# A nanobody on the strands and helix of a ribosomal subunit interface protein

The starting design is a 125-residue nanobody that rests mainly against the β-strands of its target, a ribosomal subunit interface protein from Pseudoalteromonas, and also reaches a helix. All structures and binding outcomes described here come from computation, and none has been measured.

Target: MWVDVFSSHSDTTEAEDNHVDAQIRLMLGRYAGQIDKVEVYLLTDEDMVQASPQYHCTIRVGLKGFQAIEVKEVAGKASDAINACAHRAKRYVKRALRFTG

Starting design: QVQLVESGGGLVQAGGSLRLSCAASGSISSVDAYGWYRQAPGKQRELVAAIKRNGSTFYADSVKGRFTISRGNAKNTVYLQMNSLSVEDTAVYYCAARGRGRFSTVEDELGYAYWGQGTQVTVSS

A model of the two together, with the target as the first chain:
């Protein structure tokens, strides 16, 4: 299962990529046989002068023979947005595979 | 500043096997992923397989179960094991490398900054 991580601020570090990859594998690993790729987009409110910017996570899951699933979450910390988004992706993938089964 | 050199191409009968090698040199610590592309006569170049530094792999549907991409840890070498070859696998095969922080999907050719010269694979019936 291929996982790509994209960030709006700068190049991600290897540690950041490994953390996101581990979270995706935790949530979606059981469905890896039906998943071609996962793309994780982590964007922040770019021009925020506020003390607490928001993180927007989008996860796209490419399923074999199906239209890609896309889910989104927003949180005040990058890790929270990623974790919530991965949980949502799991629910949508599980639901999609149940109905097409 | 990354150089890629492919080897292992040649002529093989349908149903046969080949193993391609890609030797990487230069600033290879900056490489996040390697890909094998192929271009058949009259067709666009397509991603066949890719492997990340962490060992994650991607395969095109046309080669799943027949081809295996892997890395040689000690030699900075990427391999493509090709089994059950058919005439449709005839192409020039290219090794390509992608750095971290690219805003490109695994299949996006423009995300791969470094390319080898290619090695010919010909499958005869």
């Amino acid at each position: 299962m291929w996982v790509d991580v994209f960030s709006s601020h700068s190049d991600t570090t290897e540690a950041e990529d490994n953390h996101v990859d581990a979270q995706i594998r935790l949530m979606l690993g059981r469905y890896a046989g039906q998943i071609d790729k996962v793309e994780v987009y982590l964007l922040t409110d770019e021009d925020m002068v506020q003390a607490s910017p928001q993180y927007h996570c989008t996860i796209r899951v490419g399923l074999k023979g199906f239209q890609a699933i896309e889910v989104k979450e927003v949180a005040g910390k990058a890790s929270d947005a990623i974790n919530a988004c991965a949980h949502r992706a799991k629910r949508y993938v599980k639901r999609a595979l149940r109905f097409t089964g | 500043q990354v150089q890629l050199v492919e080897s292992g191409g040649g002529l093989v009968q349908a149903g046969g096997s080949l193993r391609l090698s890609c030797a990487a040199s230069g600033s290879i610590s900056s490489v996040d992923a390697y890909g094998w592309y192929r271009q058949a006569p009259g067709k666009q170049r397509e991603l066949v397989a890719a492997i990340k530094r962490n060992g994650s792999t991607f395969y095109a549907d046309s080669v799943k179960g027949r081809f295996t991409i892997s890395r040689g840890n000690a030699k900075n070498t990427v391999y493509l094991q090709m089994n059950s070859l058919s005439v449709e696998d005839t192409a020039v095969y290219y090794c390509a490398a992608r750095g971290r922080g690219r805003f490109s999907t695994v299949e996006d050719e423009l995300g791969y900054a470094y390319w080898g010269q290619g090695t010919q694979v010909t499958v005869s019936s």

Residues are numbered sequentially along each chain, without an antibody numbering scheme.

The binder's Ala33, Ala50, Lys52, Phe58 and Val106 gather around target Trp2. From CDR3, Arg98, Arg100 and Glu107 form salt bridges with target Asp4, Asp17 and Lys37, respectively, while Phe103 lies against target Phe6 and Ser7. In CDR2, Ser56 hydrogen bonds to Arg25 on the target helix. Each round is compared with the working design, the best variant up to that point.

## The Trp2 surface and the neighboring helix

Round 1 makes the CDR3 edit V106Y, and predicted affinity falls. Val106 sits against target Trp2 and forms a backbone hydrogen bond with target Asp4. The tyrosine variant cannot be placed reliably, so its contacts are unknown, but a large phenol ring may not fit the space that valine fills.

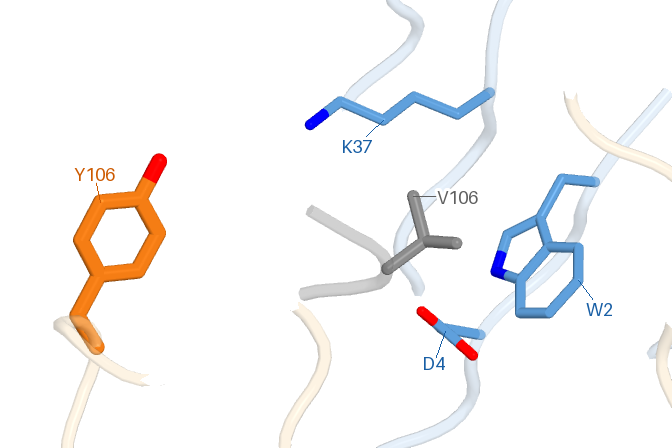
V106Y laid onto the earlier pose near target Trp2, Asp4 and Lys37, with the old side chain gray, the new one orange and target residues blue. Each close-up shows one of several predicted models, with close polar atoms joined by dashes; only those that persist from model to model count as bonds in the text.

In round 2, S56D is favored by the calculation. Serine's hydrogen bond to target Arg25 becomes a salt bridge, and the aspartate also meets target Met1 and Trp2, despite the like charge of target Asp21 nearby. Binder Arg100 loses contact with target Thr12 and Thr13. A compact polar group with more reach than serine seems to suit this patch, whether or not its charge matters. Asp56 enters the working design.

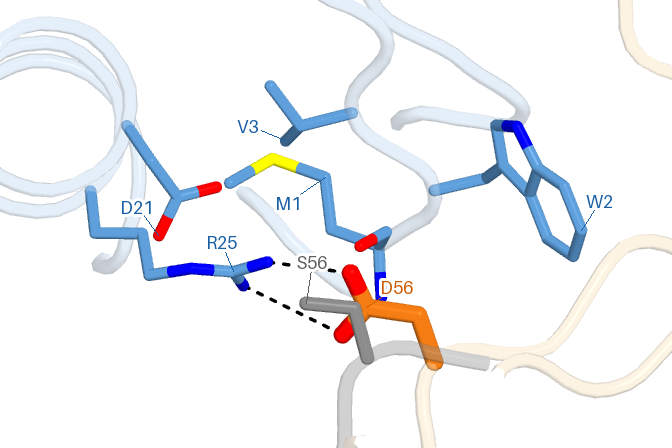
S56D with target Met1, Trp2, Val3, Asp21 and Arg25.

Round 3 combines D56P/R100G and gives a poorer predicted binder. Proline still touches target Met1 and Trp2 but cannot pair with Arg25. Glycine gives up Arg100's glancing contact with target Glu14, while binder Arg102 gains one with target Val5. Lost polar bonding or altered loop flexibility could be responsible, and the two edits cannot be separated.

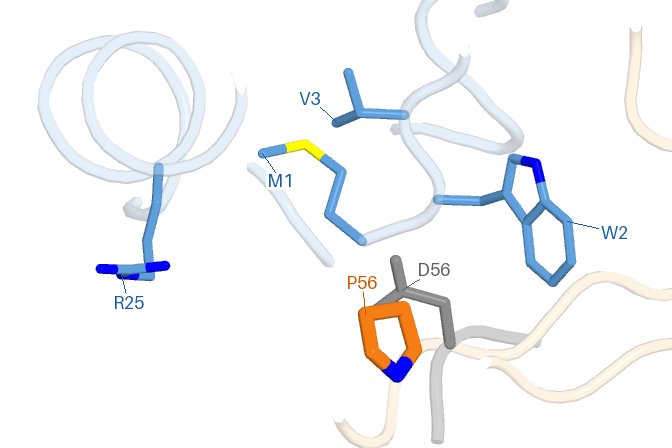
D56P with target Met1, Trp2, Val3 and Arg25.

## CDR3 and CDR2 along the target strands

V106M, in round 4, is disfavored by the calculation. Valine's contact with target Trp2 gives way to a complex with no dependable arrangement. Methionine is also nonpolar but is longer and more flexible, which suggests that hydrophobicity alone is insufficient here.

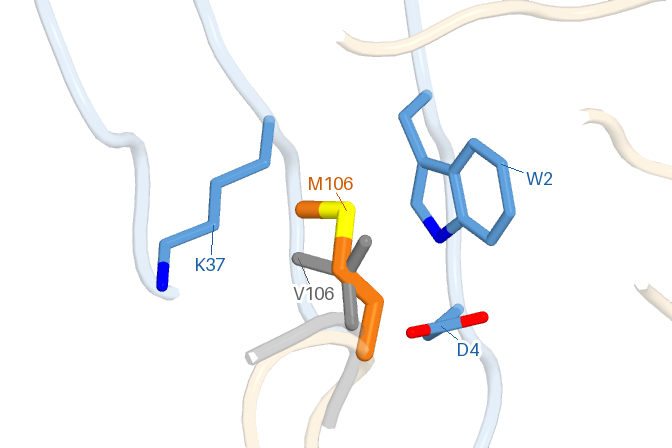
V106M beside target Trp2, Asp4 and Lys37.

Round 5 introduces R98Y, and predicted affinity falls sharply. Binder Arg98 forms a salt bridge with Asp4, on the same target strand as Trp2. The variant has no reliable binding geometry, plausibly because neutral tyrosine cannot supply the positive charge that complements this carboxylate.

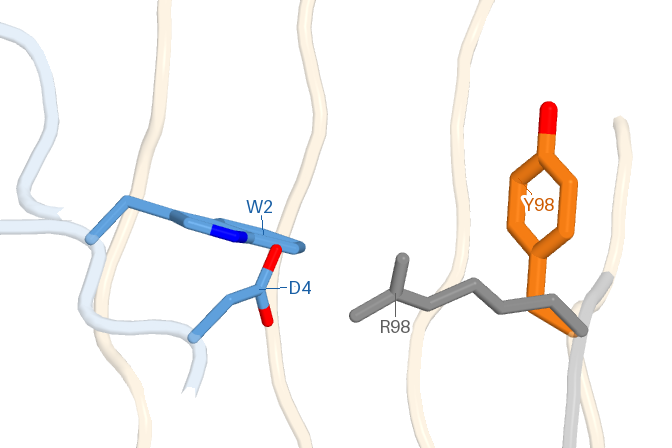
R98Y laid onto the earlier pose, with target Trp2 and Asp4.

With T105Y, round 6 yields a poorer predicted binder. The CDR3 threonine only brushes target Asp4, Phe6, Glu39 and Tyr41, whereas tyrosine settles against Glu39 and Tyr41. These fuller contacts do not explain the decline.

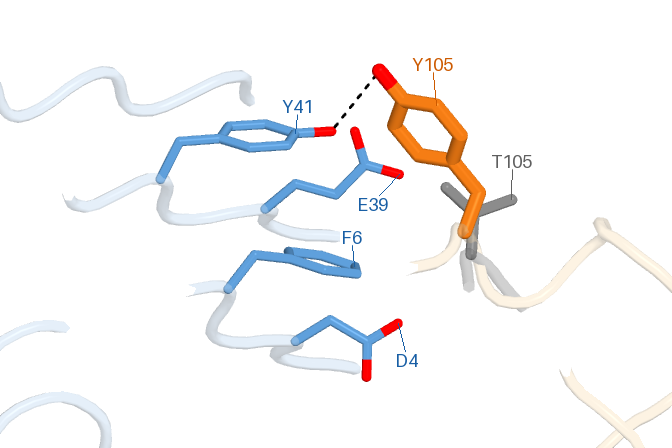
T105Y among target Asp4, Phe6, Glu39 and Tyr41.

Round 7 pairs D56Y/R98N, which the calculation strongly disfavors. The edits remove the charges that pair with target Arg25 and Asp4, and the variant's placement is uncertain. The result echoes the loss of Arg98 in round 5, although this pair does not reveal each edit's share.

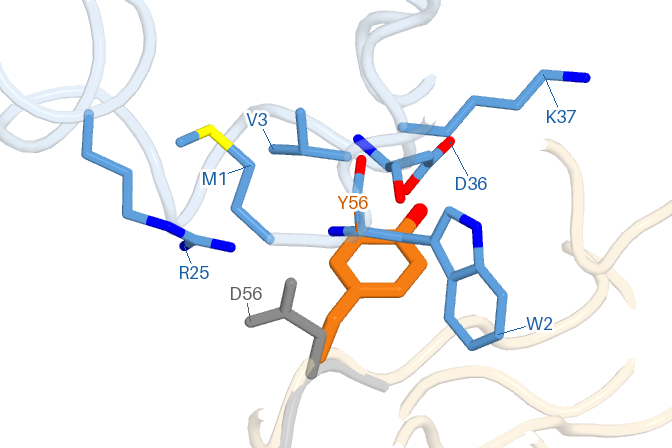
D56Y laid onto the earlier pose, with target Met1, Trp2, Val3, Arg25, Asp36 and Lys37.

In round 8, G101W/F103E makes a far poorer predicted binder. Beforehand, Gly101 has no lasting target contact and Phe103 rests on target Phe6; afterward, no trustworthy complex emerges. Glutamate is probably a poor partner for that aromatic ring, and tryptophan may restrict a bend that glycine allows. Either edit, or both, could account for the loss.

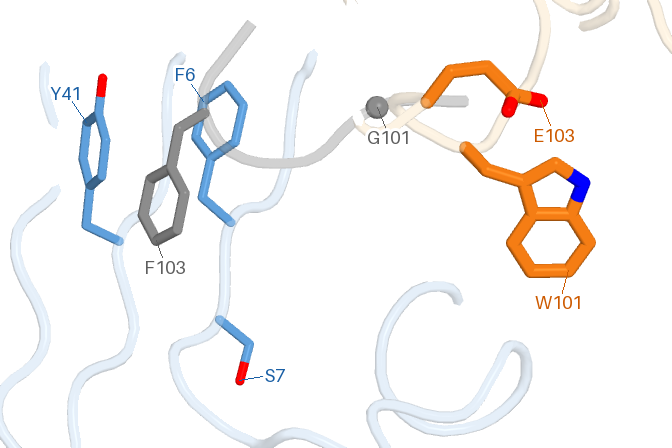
G101W/F103E laid onto the earlier pose, with target Phe6, Ser7 and Tyr41.

Round 9 tries V106L, and predicted affinity drops. Leucine keeps the contact with target Trp2, reaches Lys37 and forms a backbone hydrogen bond with Asp4. Elsewhere, binder Arg100 settles against target Glu14, while binder Phe58 loses its contact with target Lys37. The longer side chain may gain its contact at a neighbor's expense.

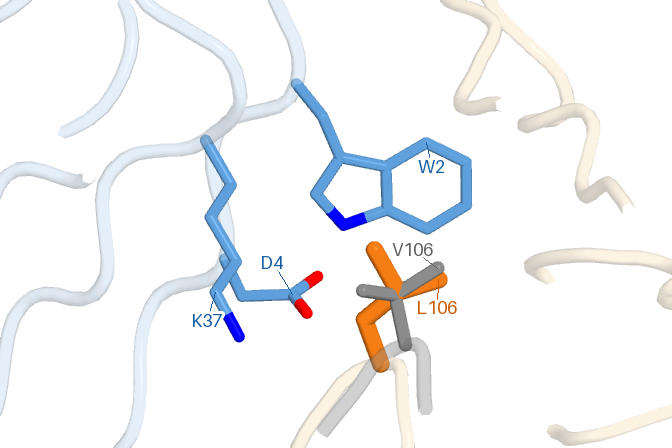
V106L beside target Trp2, Asp4 and Lys37.

E107D, in round 10, leaves predicted affinity about the same. Both acids form the salt bridge with target Lys37, and binder Arg102 picks up a contact with target Thr12. The flexible lysine can probably accommodate a partner that is shorter by one methylene group. The working design keeps Glu107.

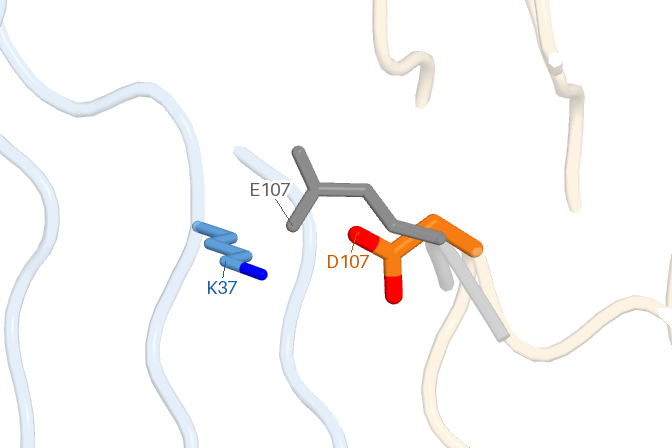
E107D with target Lys37.

Round 11 makes F58R in CDR2, and the calculation disfavors it. Like phenylalanine, arginine lies against target Trp2 and Lys37. It adds a salt bridge to target Asp36 and a hydrogen bond to that residue's backbone, and binder Asp61 no longer sits near Asp36. However, it brings positive charge close to Lys37, and binder Asp56 loses contact with target Met1 and Trp2. These costs apparently outweigh the new bonds.

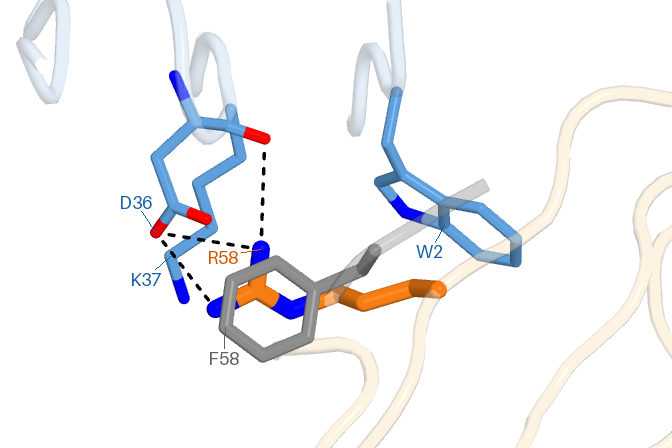
F58R with target Trp2, Asp36 and Lys37.

Round 12 brings A50M/E107W, and predicted affinity falls steeply. Ala50 in CDR2 touches target Trp2, and Glu107 pairs with target Lys37, but the variant cannot be positioned with confidence. Methionine may crowd the target's indole ring, while the new tryptophan cannot form a salt bridge. Neither effect is isolated.

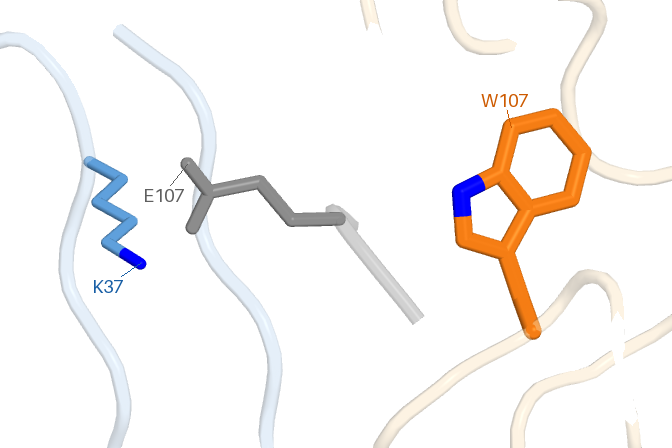
E107W laid onto the earlier pose, with target Lys37.

In round 13, R98F gives a much poorer predicted binder. Phenylalanine offers no charge to replace the salt bridge with target Asp4, and the binding geometry is unresolved. Together with the tyrosine result, this suggests that aromatic bulk cannot stand in for arginine's charge and reach.

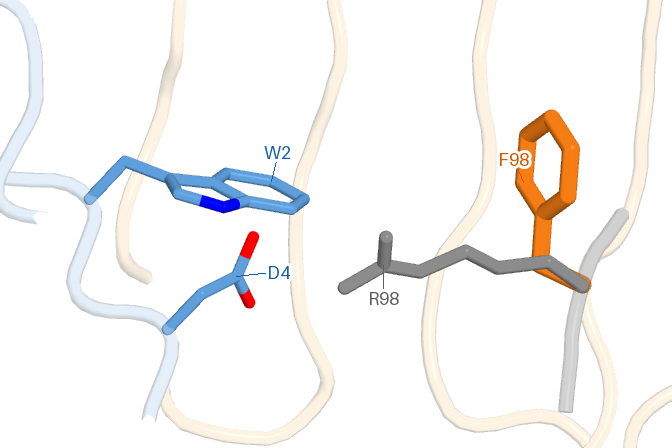
R98F laid onto the earlier pose, with target Trp2 and Asp4.

V106I, the edit of round 14, is strongly disfavored by the calculation. Isoleucine keeps valine's β-branch and adds a single carbon, yet the fit against target Trp2 is no longer modelled reliably. Tyrosine, methionine, leucine and isoleucine all exceed valine in size, so tight space is a reasonable inference, though size does not explain why isoleucine fares worst.

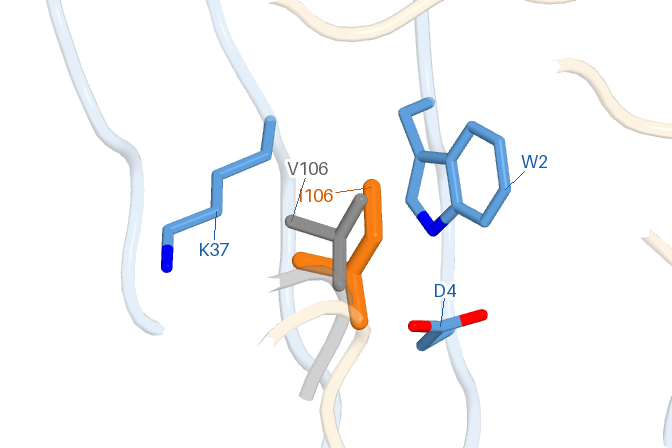
V106I beside target Trp2, Asp4 and Lys37.

Round 15 makes R102G in CDR3, and predicted affinity rises sharply. Both arginine and glycine merely graze target Phe6, so the differences lie elsewhere. Binder Phe103 gains contact with target Ser8, binder Thr105 settles against target Glu39, and binder Asp56 hydrogen bonds to the backbone of target Val3. Glycine may let the loop adopt a shape that seats the nanobody better. Gly102 joins Asp56 in the working design.

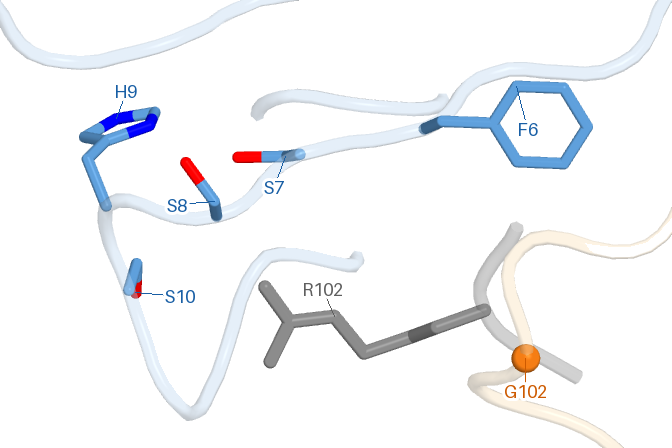
R102G near target Phe6, Ser7, Ser8, His9 and Ser10.

## CDR2 between the first strand and the helix

Round 16 tests D56Y alone and produces a poorer predicted binder. Tyrosine spreads over target Met1, Trp2, Val3, Asp21 and Arg25, hydrogen bonding to the last two. It gives up aspartate's salt bridge to Arg25 and bond to the Val3 backbone, and binder Phe103 loses target Ser8. The broader contact may come with a less favorable fit overall.

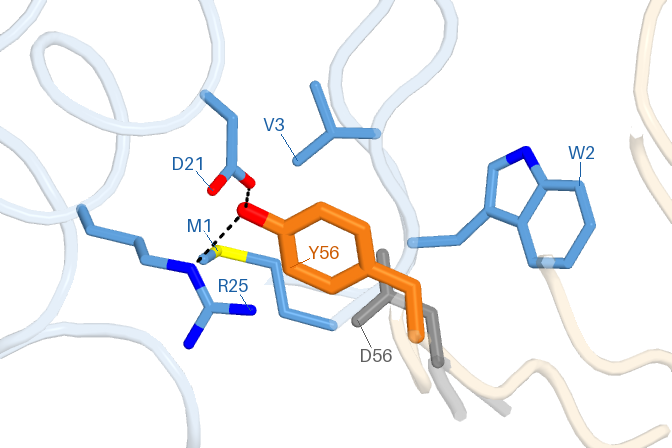
D56Y with target Met1, Trp2, Val3, Asp21 and Arg25.

With D56N in round 17, predicted affinity is essentially unchanged. Asparagine stays against target Trp2 and replaces the like-charge approach to Asp21 with a hydrogen bond, but loses the links to Met1, Val3 and Arg25. Binder Arg53 pairs with target Glu14, binder Arg100 regains target Thr12 and Thr13, and binder Phe103 leaves target Ser8. Gains and losses appear to cancel, so a negative charge seems dispensable here. The working design retains Asp56.

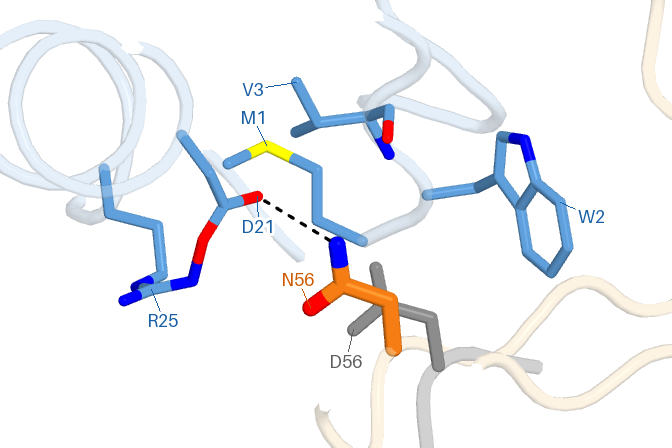
D56N with target Met1, Trp2, Val3, Asp21 and Arg25.

Round 18 combines K52N/D56W, and the result is a better predicted binder. Asn52 preserves lysine's contact with target Trp2 and its hydrogen bond to the Val3 backbone, while dropping a salt bridge with Asp4. Trp56 gives up aspartate's bonds to target Val3 and Arg25, but covers Met1, Trp2, Val3, Asp21 and Arg25 and hydrogen bonds to Asp21. Binder Thr105 loses its contact with target Glu39.

Binder Thr57 now forms backbone-to-backbone hydrogen bonds with target Met1 and Trp2, much as neighboring β-strands do. Tyr56 covers the same residues without this pairing, so the backbone bonds may explain the difference. Neither edit can be credited alone, and both pass into the working design.

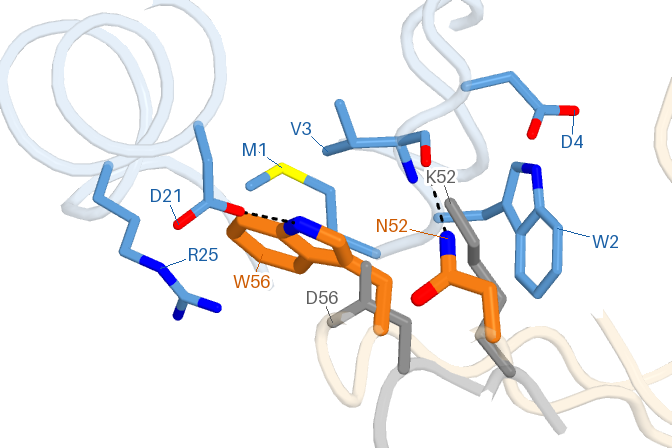
K52N/D56W with target Met1, Trp2, Val3, Asp4, Asp21 and Arg25.

In round 19, N52M/R53Y causes a large fall in predicted affinity. Asn52 touches target Trp2 and bonds to the Val3 backbone, while Arg53 forms a salt bridge with target Glu14. Methionine lacks the amide and tyrosine lacks the charge, so either loss may contribute, but the variant's placement is too uncertain to tell. Neither edit is kept.

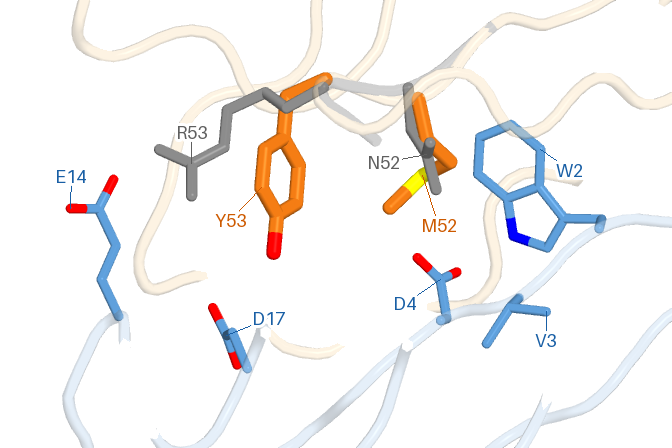
N52M/R53Y laid onto the earlier pose, with target Trp2, Val3, Asp4, Glu14 and Asp17.

## The interface as a whole

The best design of the series is that of round 18, which differs from the start by K52N/S56W/R102G. It is a far better predicted binder than the starting design, and its interface is modelled with moderate confidence.

Final design: QVQLVESGGGLVQAGGSLRLSCAASGSISSVDAYGWYRQAPGKQRELVAAINRNGWTFYADSVKGRFTISRGNAKNTVYLQMNSLSVEDTAVYYCAARGRGGFSTVEDELGYAYWGQGTQVTVSS

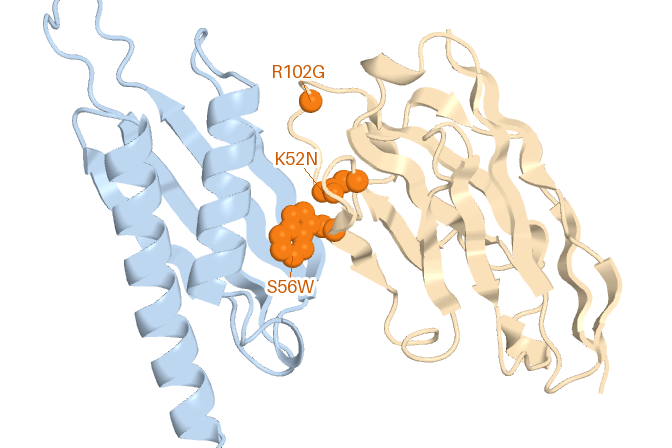
The whole final complex, with the target pale blue, the binder pale orange and the side chains that differ from the start as orange spheres.

The predictions favor a close nonpolar fit around target Trp2, supplied by binder Ala33, Ala50, Phe58 and Val106, with complementary charges beside it. Valine is preferred at position 106 over every larger residue tried. Position 98 favors arginine opposite target Asp4, and position 107 accepts either acid opposite target Lys37. Glycine is strongly preferred to arginine at position 102, next to the aromatic Phe103 that covers target Phe6.

In CDR2, the calculation favors Asn52 together with Trp56, a combination that lets the binder backbone pair with the target's first strand while Arg53 meets target Glu14. With lysine at position 52, a compact aspartate or asparagine does best at position 56.

The predictions argue against enlarging Val106, replacing Arg98 with a neutral residue, or placing arginine at position 58 or tyrosine at position 105. Paired edits that disturb Ala50 and Glu107, Gly101 and Phe103, or Asn52 and Arg53 are also strongly disfavored. On this target, extra side-chain contact does not by itself raise predicted affinity, so each edit must also be judged by how the neighboring residues sit.